# Shaping a minibinder against a DUF1320 protein

The surface this binder covers belongs to a DUF1320 domain-containing protein from Oceanospirillaceae. It is a patch of helices and loops where leucines and tyrosines lie among charged side chains. The binder, a 67-residue miniprotein, lays two helices across it.

Target sequence: MSVYASVEELAAVAINGWEELAQFASRNPDVTGVLLEARYRGENTDDEQSAKDDADTALDQLENLLSAVSRYADTYLNQRYRDLVPLAQQYYENTGLPYAVAVIALGRIYGLKQDDDMRKTIKAQEDYLRDLASGKASLDYTQPTTPDEPGRMTVSSRPSAFDMTGYDS

Starting binder: SPRSPRERYLDRVFAGVLELQAEFRARGKTDQDSYEALAILAGMSADEIRRSYEAYYRREYGKPPPQ

Predicted complex (target, then binder):
């Protein structure tokens, strides 16, 4: 069953990256963010085997969280894309869905520790899921837009997390 | 000549159609149901999807898709 965001994508949106994920997913202080990332990538380290085993358990817990949030996203996707759900990777990988799932999962990690900015960011991703369900947004991640001249945008602009750079002018 | 970004997107969608249709048939759905589902995804009509897929298949394999 498809999981729409990877643990790496979750680490990328976490304030303190892999270290934050390690602190959430393991009680063992020997499971550092560096060890967790190395285990995710299949890299060898000099850590004790018990720490490596605990890091692998932590990765499984993070994957289970991402899977649960992906099934939550499916409740919205089913409203419009039912026969394709769960989505195969080619249908979601270059859309806003991985980022939305990662941010919502991060919100579950923070729980009651969310501040107002974090709650607004999570709400924006839930609004995106609602827009997919209603048809106000689509999974067609690459649709050329051509505004009237002048000021026409170039073809292949994508509204995604990667395109955040002009937002805060 | 190089294919446009939209043509490459459709090529990826169409490369998966036989697997999608096999999965649909396992669920008691028809090939037409697969075109209806892809129509929603791609923002095209089901007839446009079917015809575009038939053209893709003929280009890739030299014959129409089996039906």
């Amino acid at each position: 069953m498809s999981v729409y965001a990877s643990v790496e994508e979750l680490a990328a949106v976490a304030i303190n990256g892999w270290e934050e994920l390690a602190q959430f997913a393991s009680r063992n202080p020997d499971v550092t963010g560096v060890l967790l990332e190395a285990r995710y990538r299949g890299e060898n380290t000099d850590d004790e085997q018990s720490a490596k085993d605990d890091a692998d358990t932590a990765l499984d817990q993070l994957e289970n969280l991402l899977s649960a949030v992906s099934r939550y996203a499916d409740t919205y996707l089913n409203q419009r894309y039912r026969d394709l759900v769960p989505l195969a990777q080619q249908y979601y990988e270059n859309t806003g869905l991985p980022y939305a799932v990662a941010v919502i999962a991060l919100g579950r990690i923070y729980g009651l520790k969310q501040d107002d900015d974090m709650r607004k960011t999570i709400k924006a991703q839930e609004d995106y899921l609602r827009d997919l369900a209603s048809g106000k947004a689509s999974l067609d991640y690459t649709q050329p837009t051509t505004p009237d001249e002048p000021g026409r945008m170039t073809v292949s602009s994508r509204p995604s997390a990667f395109d955040m750079t002009g937002y805060d002018s | 000549s190089p294919r446009s970004p939209r043509e490459r997107y459709l090529d990826r969608v169409f490369a998966g159609v036989l697997e999608l249709q096999a999965e649909f048939r396992a669920r008691g759905k028809t090939d037409q149901d697969s075109y209806e589902a892809l129509a929603i995804l791609a923002g095209m009509s089901a007839d446009e999807i079917r015809r575009s897929y038939e053209a893709y298949y003929r280009r890739e394999y030299g014959k129409p898709p089996p039906q």

At the start, the binder's Val13, Leu20, Ala37, Leu38 and Leu41 meet a largely nonpolar area that includes the target's Leu84 and Tyr91. Around it, the binder's Arg6, Arg12 and Lys29 form salt bridges with the target's Asp140, Glu93 and Asp83, respectively.

All structures and outcomes here are model predictions, and experiments might show something different. Each trial mutates the best binder so far, called the parent sequence, and is compared with it.

## Trial 1: Ile40→Glu

The Ile40→Glu form of the binder is predicted to grip the target more tightly. On the binder's second helix, Ile40 rests against the target's Arg80 and Tyr81. Glutamate keeps both contacts and adds a salt bridge to Arg80, the likely source of the gain. The binder's Tyr9 and Arg12 also pick up hydrogen bonds to the target's backbone. Glu40 carries forward.

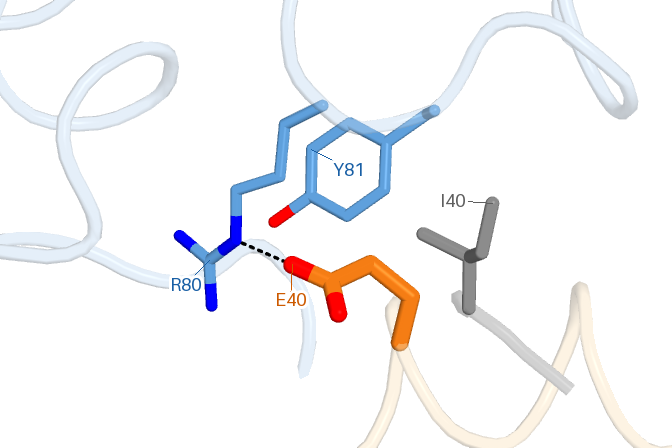
Ile40→Glu beside Arg80 and Tyr81, with the old side chain in gray, the new one in orange and the target's residues in blue. In every panel, a dashed line is a polar contact in that particular model; some don't hold up in repeat predictions, and the text doesn't count them.

## Trial 2: Tyr9→Arg + Val17→His

Tyr9→Arg + Val17→His, applied to the first helix, yields a tighter binder in the model. Like the tyrosine, Arg9 hydrogen-bonds to the backbone of the target's Tyr91 and Leu139, but it lies against Tyr141 instead of Tyr91, Leu139 and Asp140. Position 17 has no lasting contact either way. The binder's Arg6 loses its salt bridge and Arg12 its backbone bond. Neither mutation can take the credit alone, and both are kept.

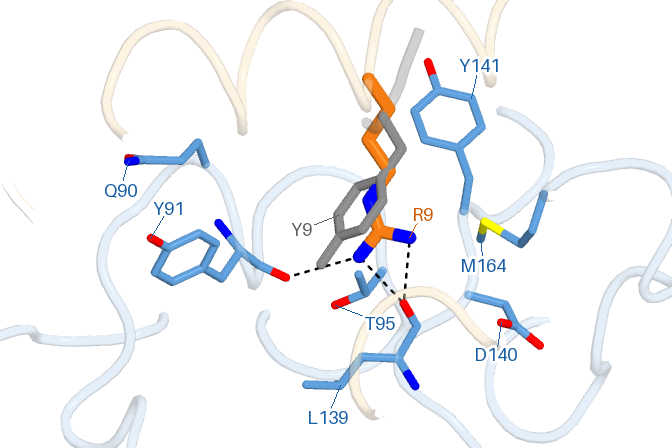
Tyr9→Arg with the target's Tyr91, Leu139, Asp140 and Tyr141.

## Trial 3: Pro5→Tyr

When you put Pro5→Tyr into the binder, predicted affinity falls. Pro5, at the start of the first helix, touches the target's Tyr141. Tyrosine reaches Pro144 instead and the binder moves, so the larger ring may not fit the original arrangement. Pro5 stays.

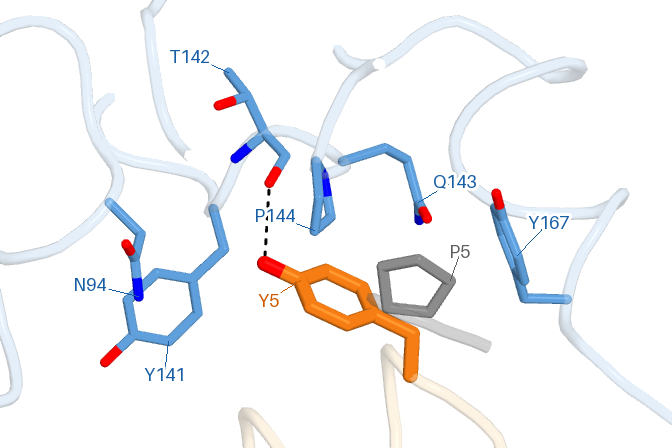
Pro5→Tyr near the target's Tyr141 and Pro144.

## Trial 4: Val13→Ile

The binder with Val13→Ile is expected to outbind the parent sequence. Both side chains reach from the first helix to the target's Gln90 and Tyr91. With the partners unchanged, isoleucine's extra carbon plausibly fills the space more snugly. Ile13 joins the parent sequence.

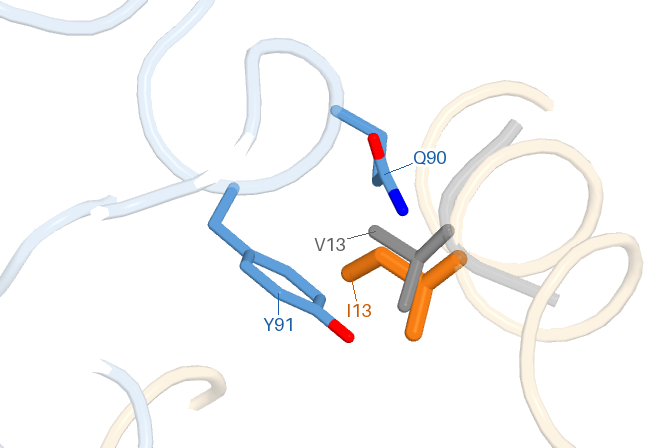
Val13→Ile beside the target's Gln90 and Tyr91.

## Trial 5: Ala37→Ser

The Ala37→Ser form grips the target about as tightly, by prediction. Serine sits against the target's Leu84 just as alanine does, and its hydroxyl finds no hydrogen bond across the interface. Either small residue seems to suit this spot on the second helix. The parent sequence keeps Ala37.

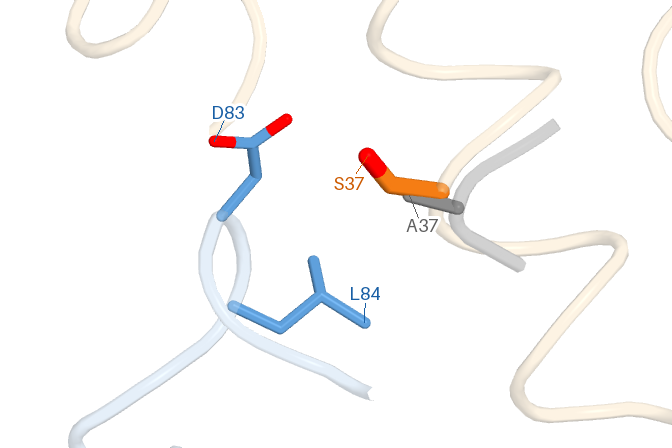
Ala37→Ser with the target's Asp83 and Leu84.

## Trial 6: Thr30→Ser + Gln32→Glu + Ala42→Ile

Together, Thr30→Ser + Gln32→Glu + Ala42→Ile yield a tighter predicted binder. Position 30, in the binder's loop, and position 32, in its second helix, make no sustained target contact before or after. Ala42 grazes the target's Asp140, and Ile42 loses even that. The contacts don't explain the gain, but all three mutations carry forward.

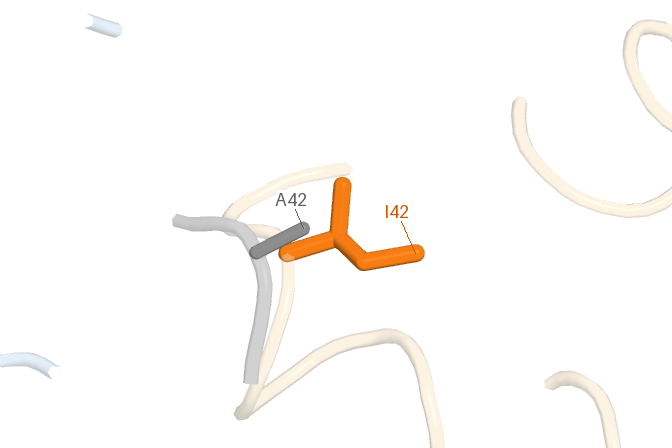
Ala42→Ile, with no target residue near enough to be drawn.

## Trial 7: Leu38→Pro

Put Leu38→Pro into the binder and computed affinity holds roughly steady. Leu38 touches the target's Leu84 and Tyr91, while proline reaches only Tyr91. Proline usually strains a helix, so this tolerance is surprising, and it suggests that this particular contact with Leu84 is dispensable. Leu38 remains.

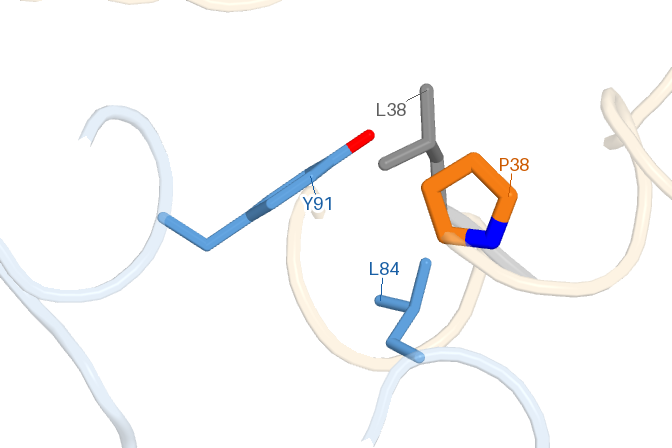
Leu38→Pro beside the target's Leu84 and Tyr91.

## Trial 8: Arg12→His

The binder with Arg12→His is predicted to underperform the parent sequence. Arg12, on the first helix, forms a salt bridge with the target's Glu93. Histidine touches Gln90 and hydrogen-bonds to Glu93, but being shorter and mostly uncharged, it is probably a poor substitute. The binder's Arg9 also loses its bond to Tyr91, and Ile13 its contact with Gln90. Arg12 stays.

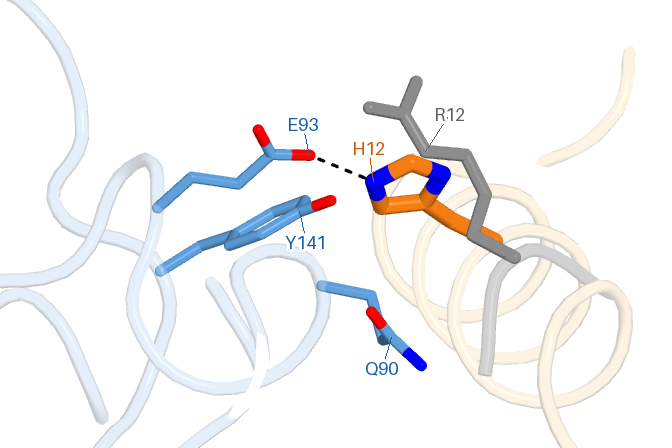
Arg12→His with the target's Gln90, Glu93 and Tyr141.

## Trial 9: Ile13→Tyr + Leu20→Tyr + Leu38→Ile

The Ile13→Tyr + Leu20→Tyr + Leu38→Ile form is predicted to grip far less tightly. In the parent sequence, these residues cover the target's Leu84, Gln90 and Tyr91. The variant cannot be placed reliably, so its contacts are unknown. Two bulky rings may crowd the interface, though no single mutation can be blamed. None is kept.

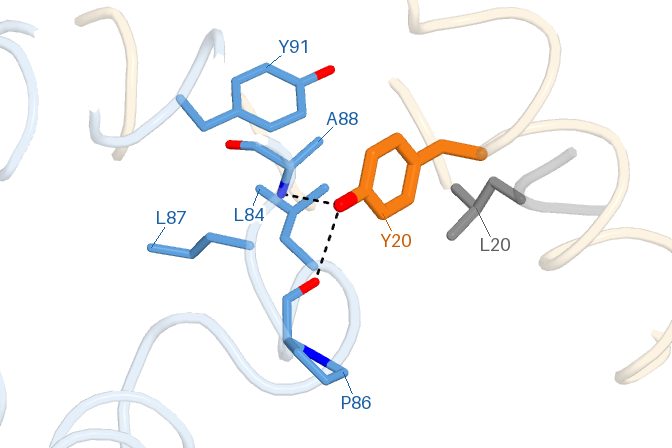
Leu20→Tyr near the target's Leu84, Leu87 and Tyr91.

## Trial 10: Leu38→Lys

Leu38→Lys, applied to this binder, yields much looser modelled binding. Lysine touches and hydrogen-bonds to the target's Tyr91 but leaves Leu84. The binder repositions, with Arg9 losing its bond to Tyr91 and Ile13 leaving Gln90. Since proline gives up Leu84 at no clear cost, the likelier problem is a charge in nonpolar surroundings. Leu38 is retained.

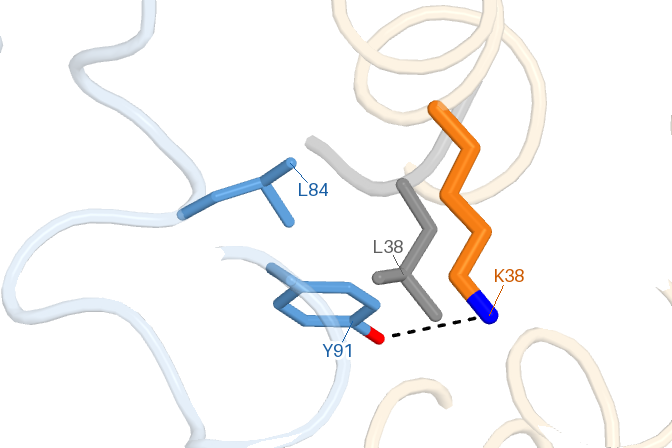
Leu38→Lys beside the target's Leu84 and Tyr91.

## Trial 11: Arg6→Leu + Leu20→Met + Arg27→Asn

When you put Arg6→Leu + Leu20→Met + Arg27→Asn into the first helix, predicted affinity falls sharply. Position 6 has no stable target contact with either residue. Met20 only brushes the target's Leu84 and Tyr91, where Leu20 sits firmly on Leu84. Asn27 loses arginine's hydrogen bond to the backbone of the target's Asp83, and the binder shifts. Either loss could contribute, and the set is dropped.

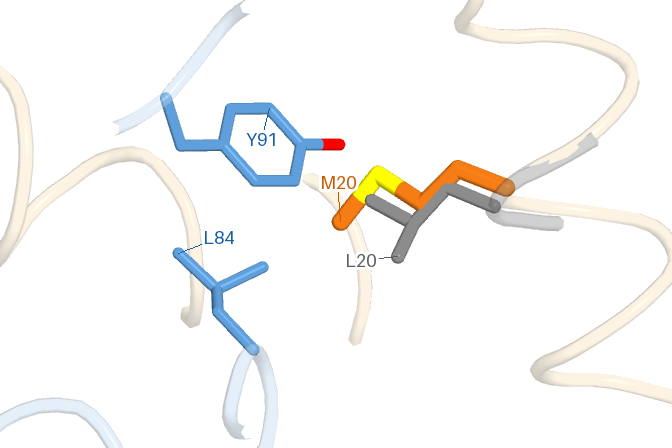
Leu20→Met with the target's Leu84 and Tyr91.

## Trial 12: Leu41→Phe

The binder with Leu41→Phe falls far short of the parent sequence in computed binding. Leu41, on the second helix, nestles among the target's Tyr81, Leu84, Tyr91 and Leu139. Phenylalanine reaches the same residues, but the binder sits differently. The site appears sensitive to shape, so being hydrophobic is not enough. Leu41 stays.

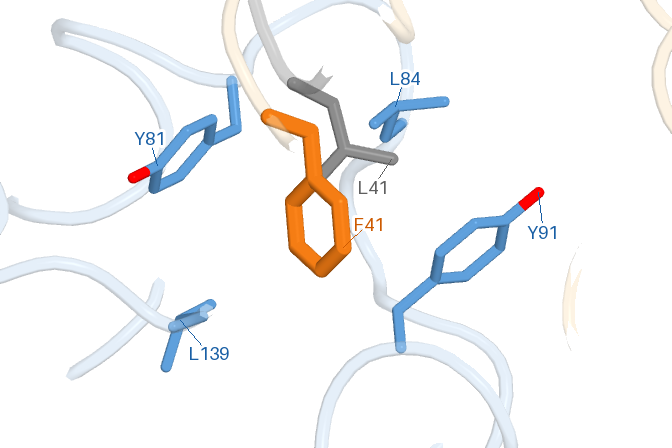
Leu41→Phe among the target's Tyr81, Leu84, Tyr91 and Leu139.

## Trial 13: Phe24→Arg + Lys29→His + Ile42→Ser

The Phe24→Arg + Lys29→His + Ile42→Ser form has a far weaker predicted grip. In the parent sequence, Phe24 leans on the target's Asp83, Lys29 reaches from the loop to form a salt bridge with it, and Ile42 has no regular partner. The model finds no trustworthy placement for the variant. Disturbing both Asp83 contacts at once is a plausible cause, and the mutations are discarded.

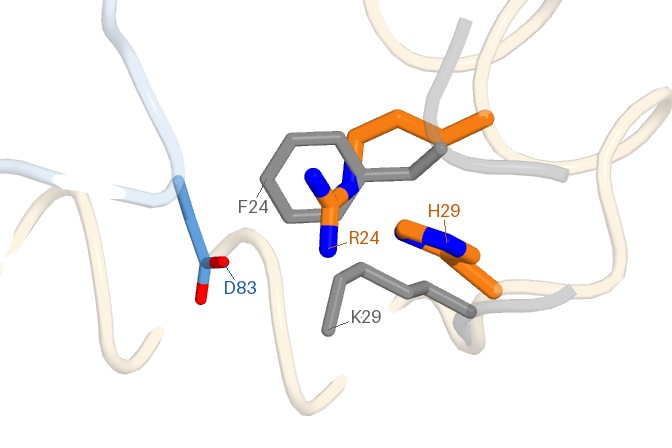
Lys29→His and Phe24→Arg near the target's Asp83, with the variant laid onto the earlier design's pose.

## Trial 14: Phe24→Tyr + Leu41→Ile

Phe24→Tyr + Leu41→Ile yields a binder that is expected to be much looser. Tyr24 keeps the contact with the target's Asp83. Ile41 keeps Tyr81, Leu84 and Leu139 but loses Tyr91, and the binder's Leu38 slips off Leu84. Isoleucine branches nearer the backbone and may fill this site poorly, although the hydroxyl on Tyr24 could share the blame. Neither is kept.

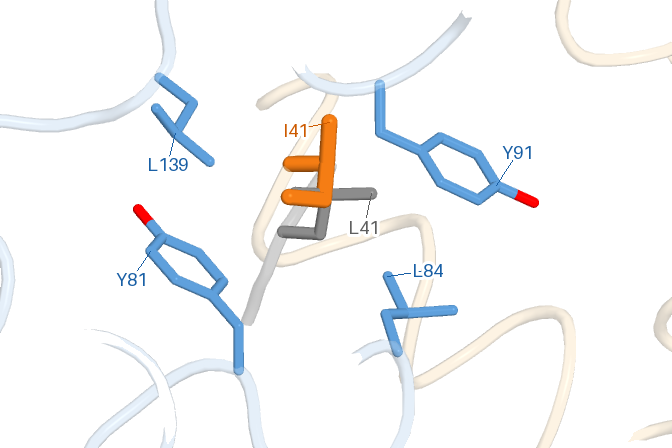
Leu41→Ile among the target's Tyr81, Leu84, Tyr91 and Leu139.

## Trial 15: Glu40→Trp

With Glu40→Trp in the binder, modelled affinity falls. Tryptophan still lies against the target's Arg80 and Tyr81, but the salt bridge is gone and the binder changes position. As in trial 1, the negative charge seems to be worth more here than nonpolar bulk. Glu40 stays.

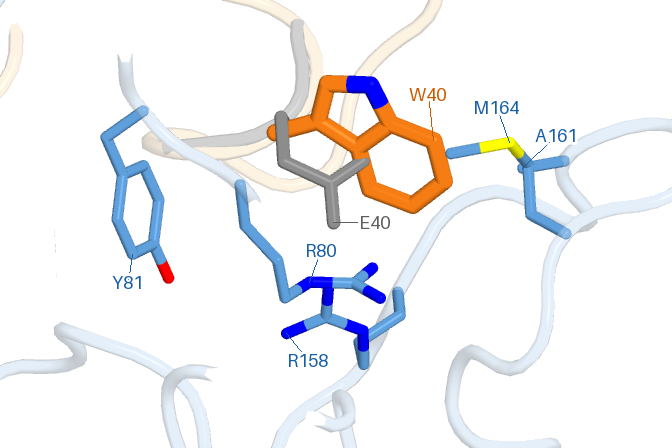
Glu40→Trp near the target's Arg80 and Tyr81, with the old binder laid onto the new pose.

## Trial 16: Arg9→Gln

The binder with Arg9→Gln roughly matches the parent sequence in predicted binding. Glutamine keeps the hydrogen bond to the backbone of the target's Leu139 and trades the one to Tyr91 for one to Tyr141. It rests against Asp140 and Tyr141 as the binder resettles. Backbone bonding may therefore matter more here than positive charge. Arg9 remains.

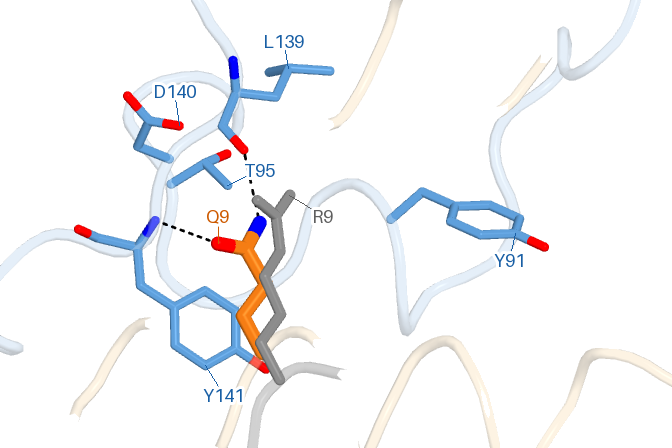
Arg9→Gln with the target's Tyr91, Leu139, Asp140 and Tyr141.

## Trial 17: Ser1→Gln + Arg12→Gln + Glu40→Ala

The Ser1→Gln + Arg12→Gln + Glu40→Ala form is computed to grip less tightly. Position 1, at the binder's tip, stays clear of the target. Gln12 hydrogen-bonds to the target's Tyr141 instead of pairing with Glu93, and Ala40 touches Tyr81 but not Arg80. The lost salt bridges probably account for the decline, in unknown shares. The parent sequence is unchanged.

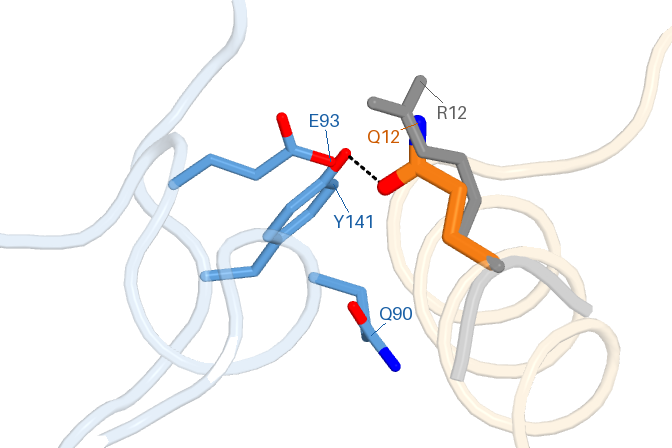
Arg12→Gln near the target's Gln90, Glu93 and Tyr141.

## Trial 18: Arg9→Ile + Arg27→Asn

Arg9→Ile + Arg27→Asn, applied to this binder, yields far looser predicted binding. Both arginines hydrogen-bond to the target's backbone, Arg9 at Tyr91 and Leu139, and Arg27 at Asp83. The variant's position is too uncertain to read contacts from. Isoleucine's side chain cannot make such bonds and asparagine may be too short, so both ends of the first helix may lose an anchor. Both arginines stay.

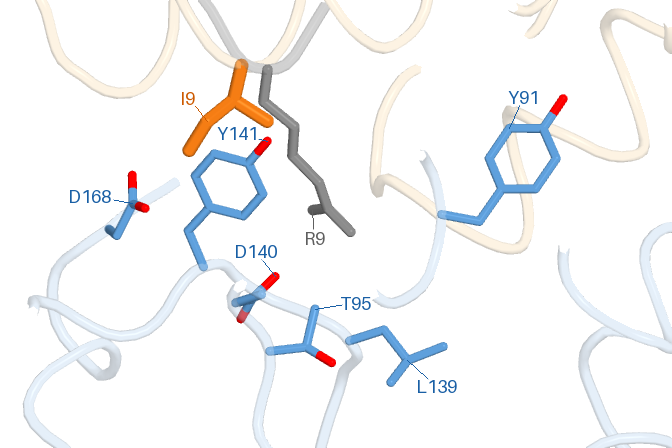
Arg9→Ile near the target's Tyr91, Leu139 and Tyr141, with the variant laid onto the earlier design's pose.

## Trial 19: Arg12→Lys + Glu40→Tyr

When you put Arg12→Lys + Glu40→Tyr into the binder, expected affinity falls. Lys12 preserves the salt bridge with the target's Glu93, while Tyr40 touches Tyr81 and loses Arg80 altogether. That points toward position 40, in line with the tryptophan result, though lysine is never tested alone. Neither mutation is kept.

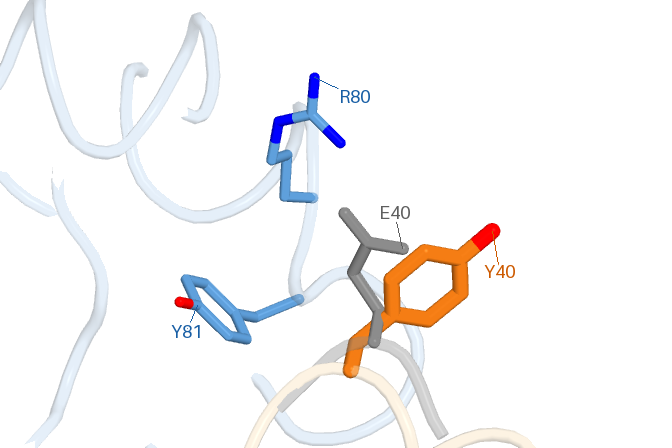
Glu40→Tyr beside the target's Arg80 and Tyr81.

## What this target wants from a binder

The best design is the parent sequence from trial 6. It carries Tyr9→Arg + Val13→Ile + Val17→His + Thr30→Ser + Gln32→Glu + Ile40→Glu + Ala42→Ile. Its predicted binding is far better than the starting binder's, and its interface is modelled with confidence.

Final binder: SPRSPRERRLDRIFAGHLELQAEFRARGKSDEDSYEALAELIGMSADEIRRSYEAYYRREYGKPPPQ

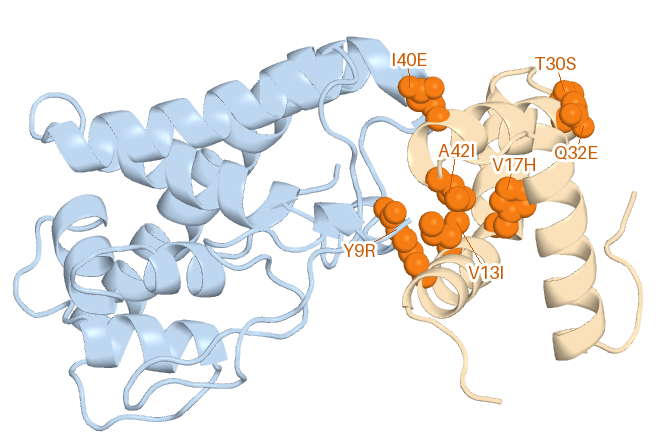
The final complex, with the target in pale blue, the binder in pale orange and side chains that differ from the start as orange spheres.

At the center, the predictions favor well-fitted aliphatic side chains. The binder's Leu41 sits among the target's Tyr81, Leu84, Tyr91 and Leu139, with Ile13 against Gln90 and Tyr91, and Leu20 against Leu84. Position 38 takes leucine or proline, and position 37 alanine or serine.

Around the edge, they favor complementary charges: the binder's Glu40 for the target's Arg80, and its Arg12 for Glu93. Position 9 suits a long hydrogen-bonding side chain, such as arginine or glutamine, that can reach the target's backbone. The binder's Phe24, Arg27 and Lys29 gather around the target's Asp83 and look worth preserving, though they are only ever changed alongside other residues.

The predictions argue against aromatic rings at binder positions 5 and 41, lysine at 38, histidine at 12, and giving up the negative charge at 40.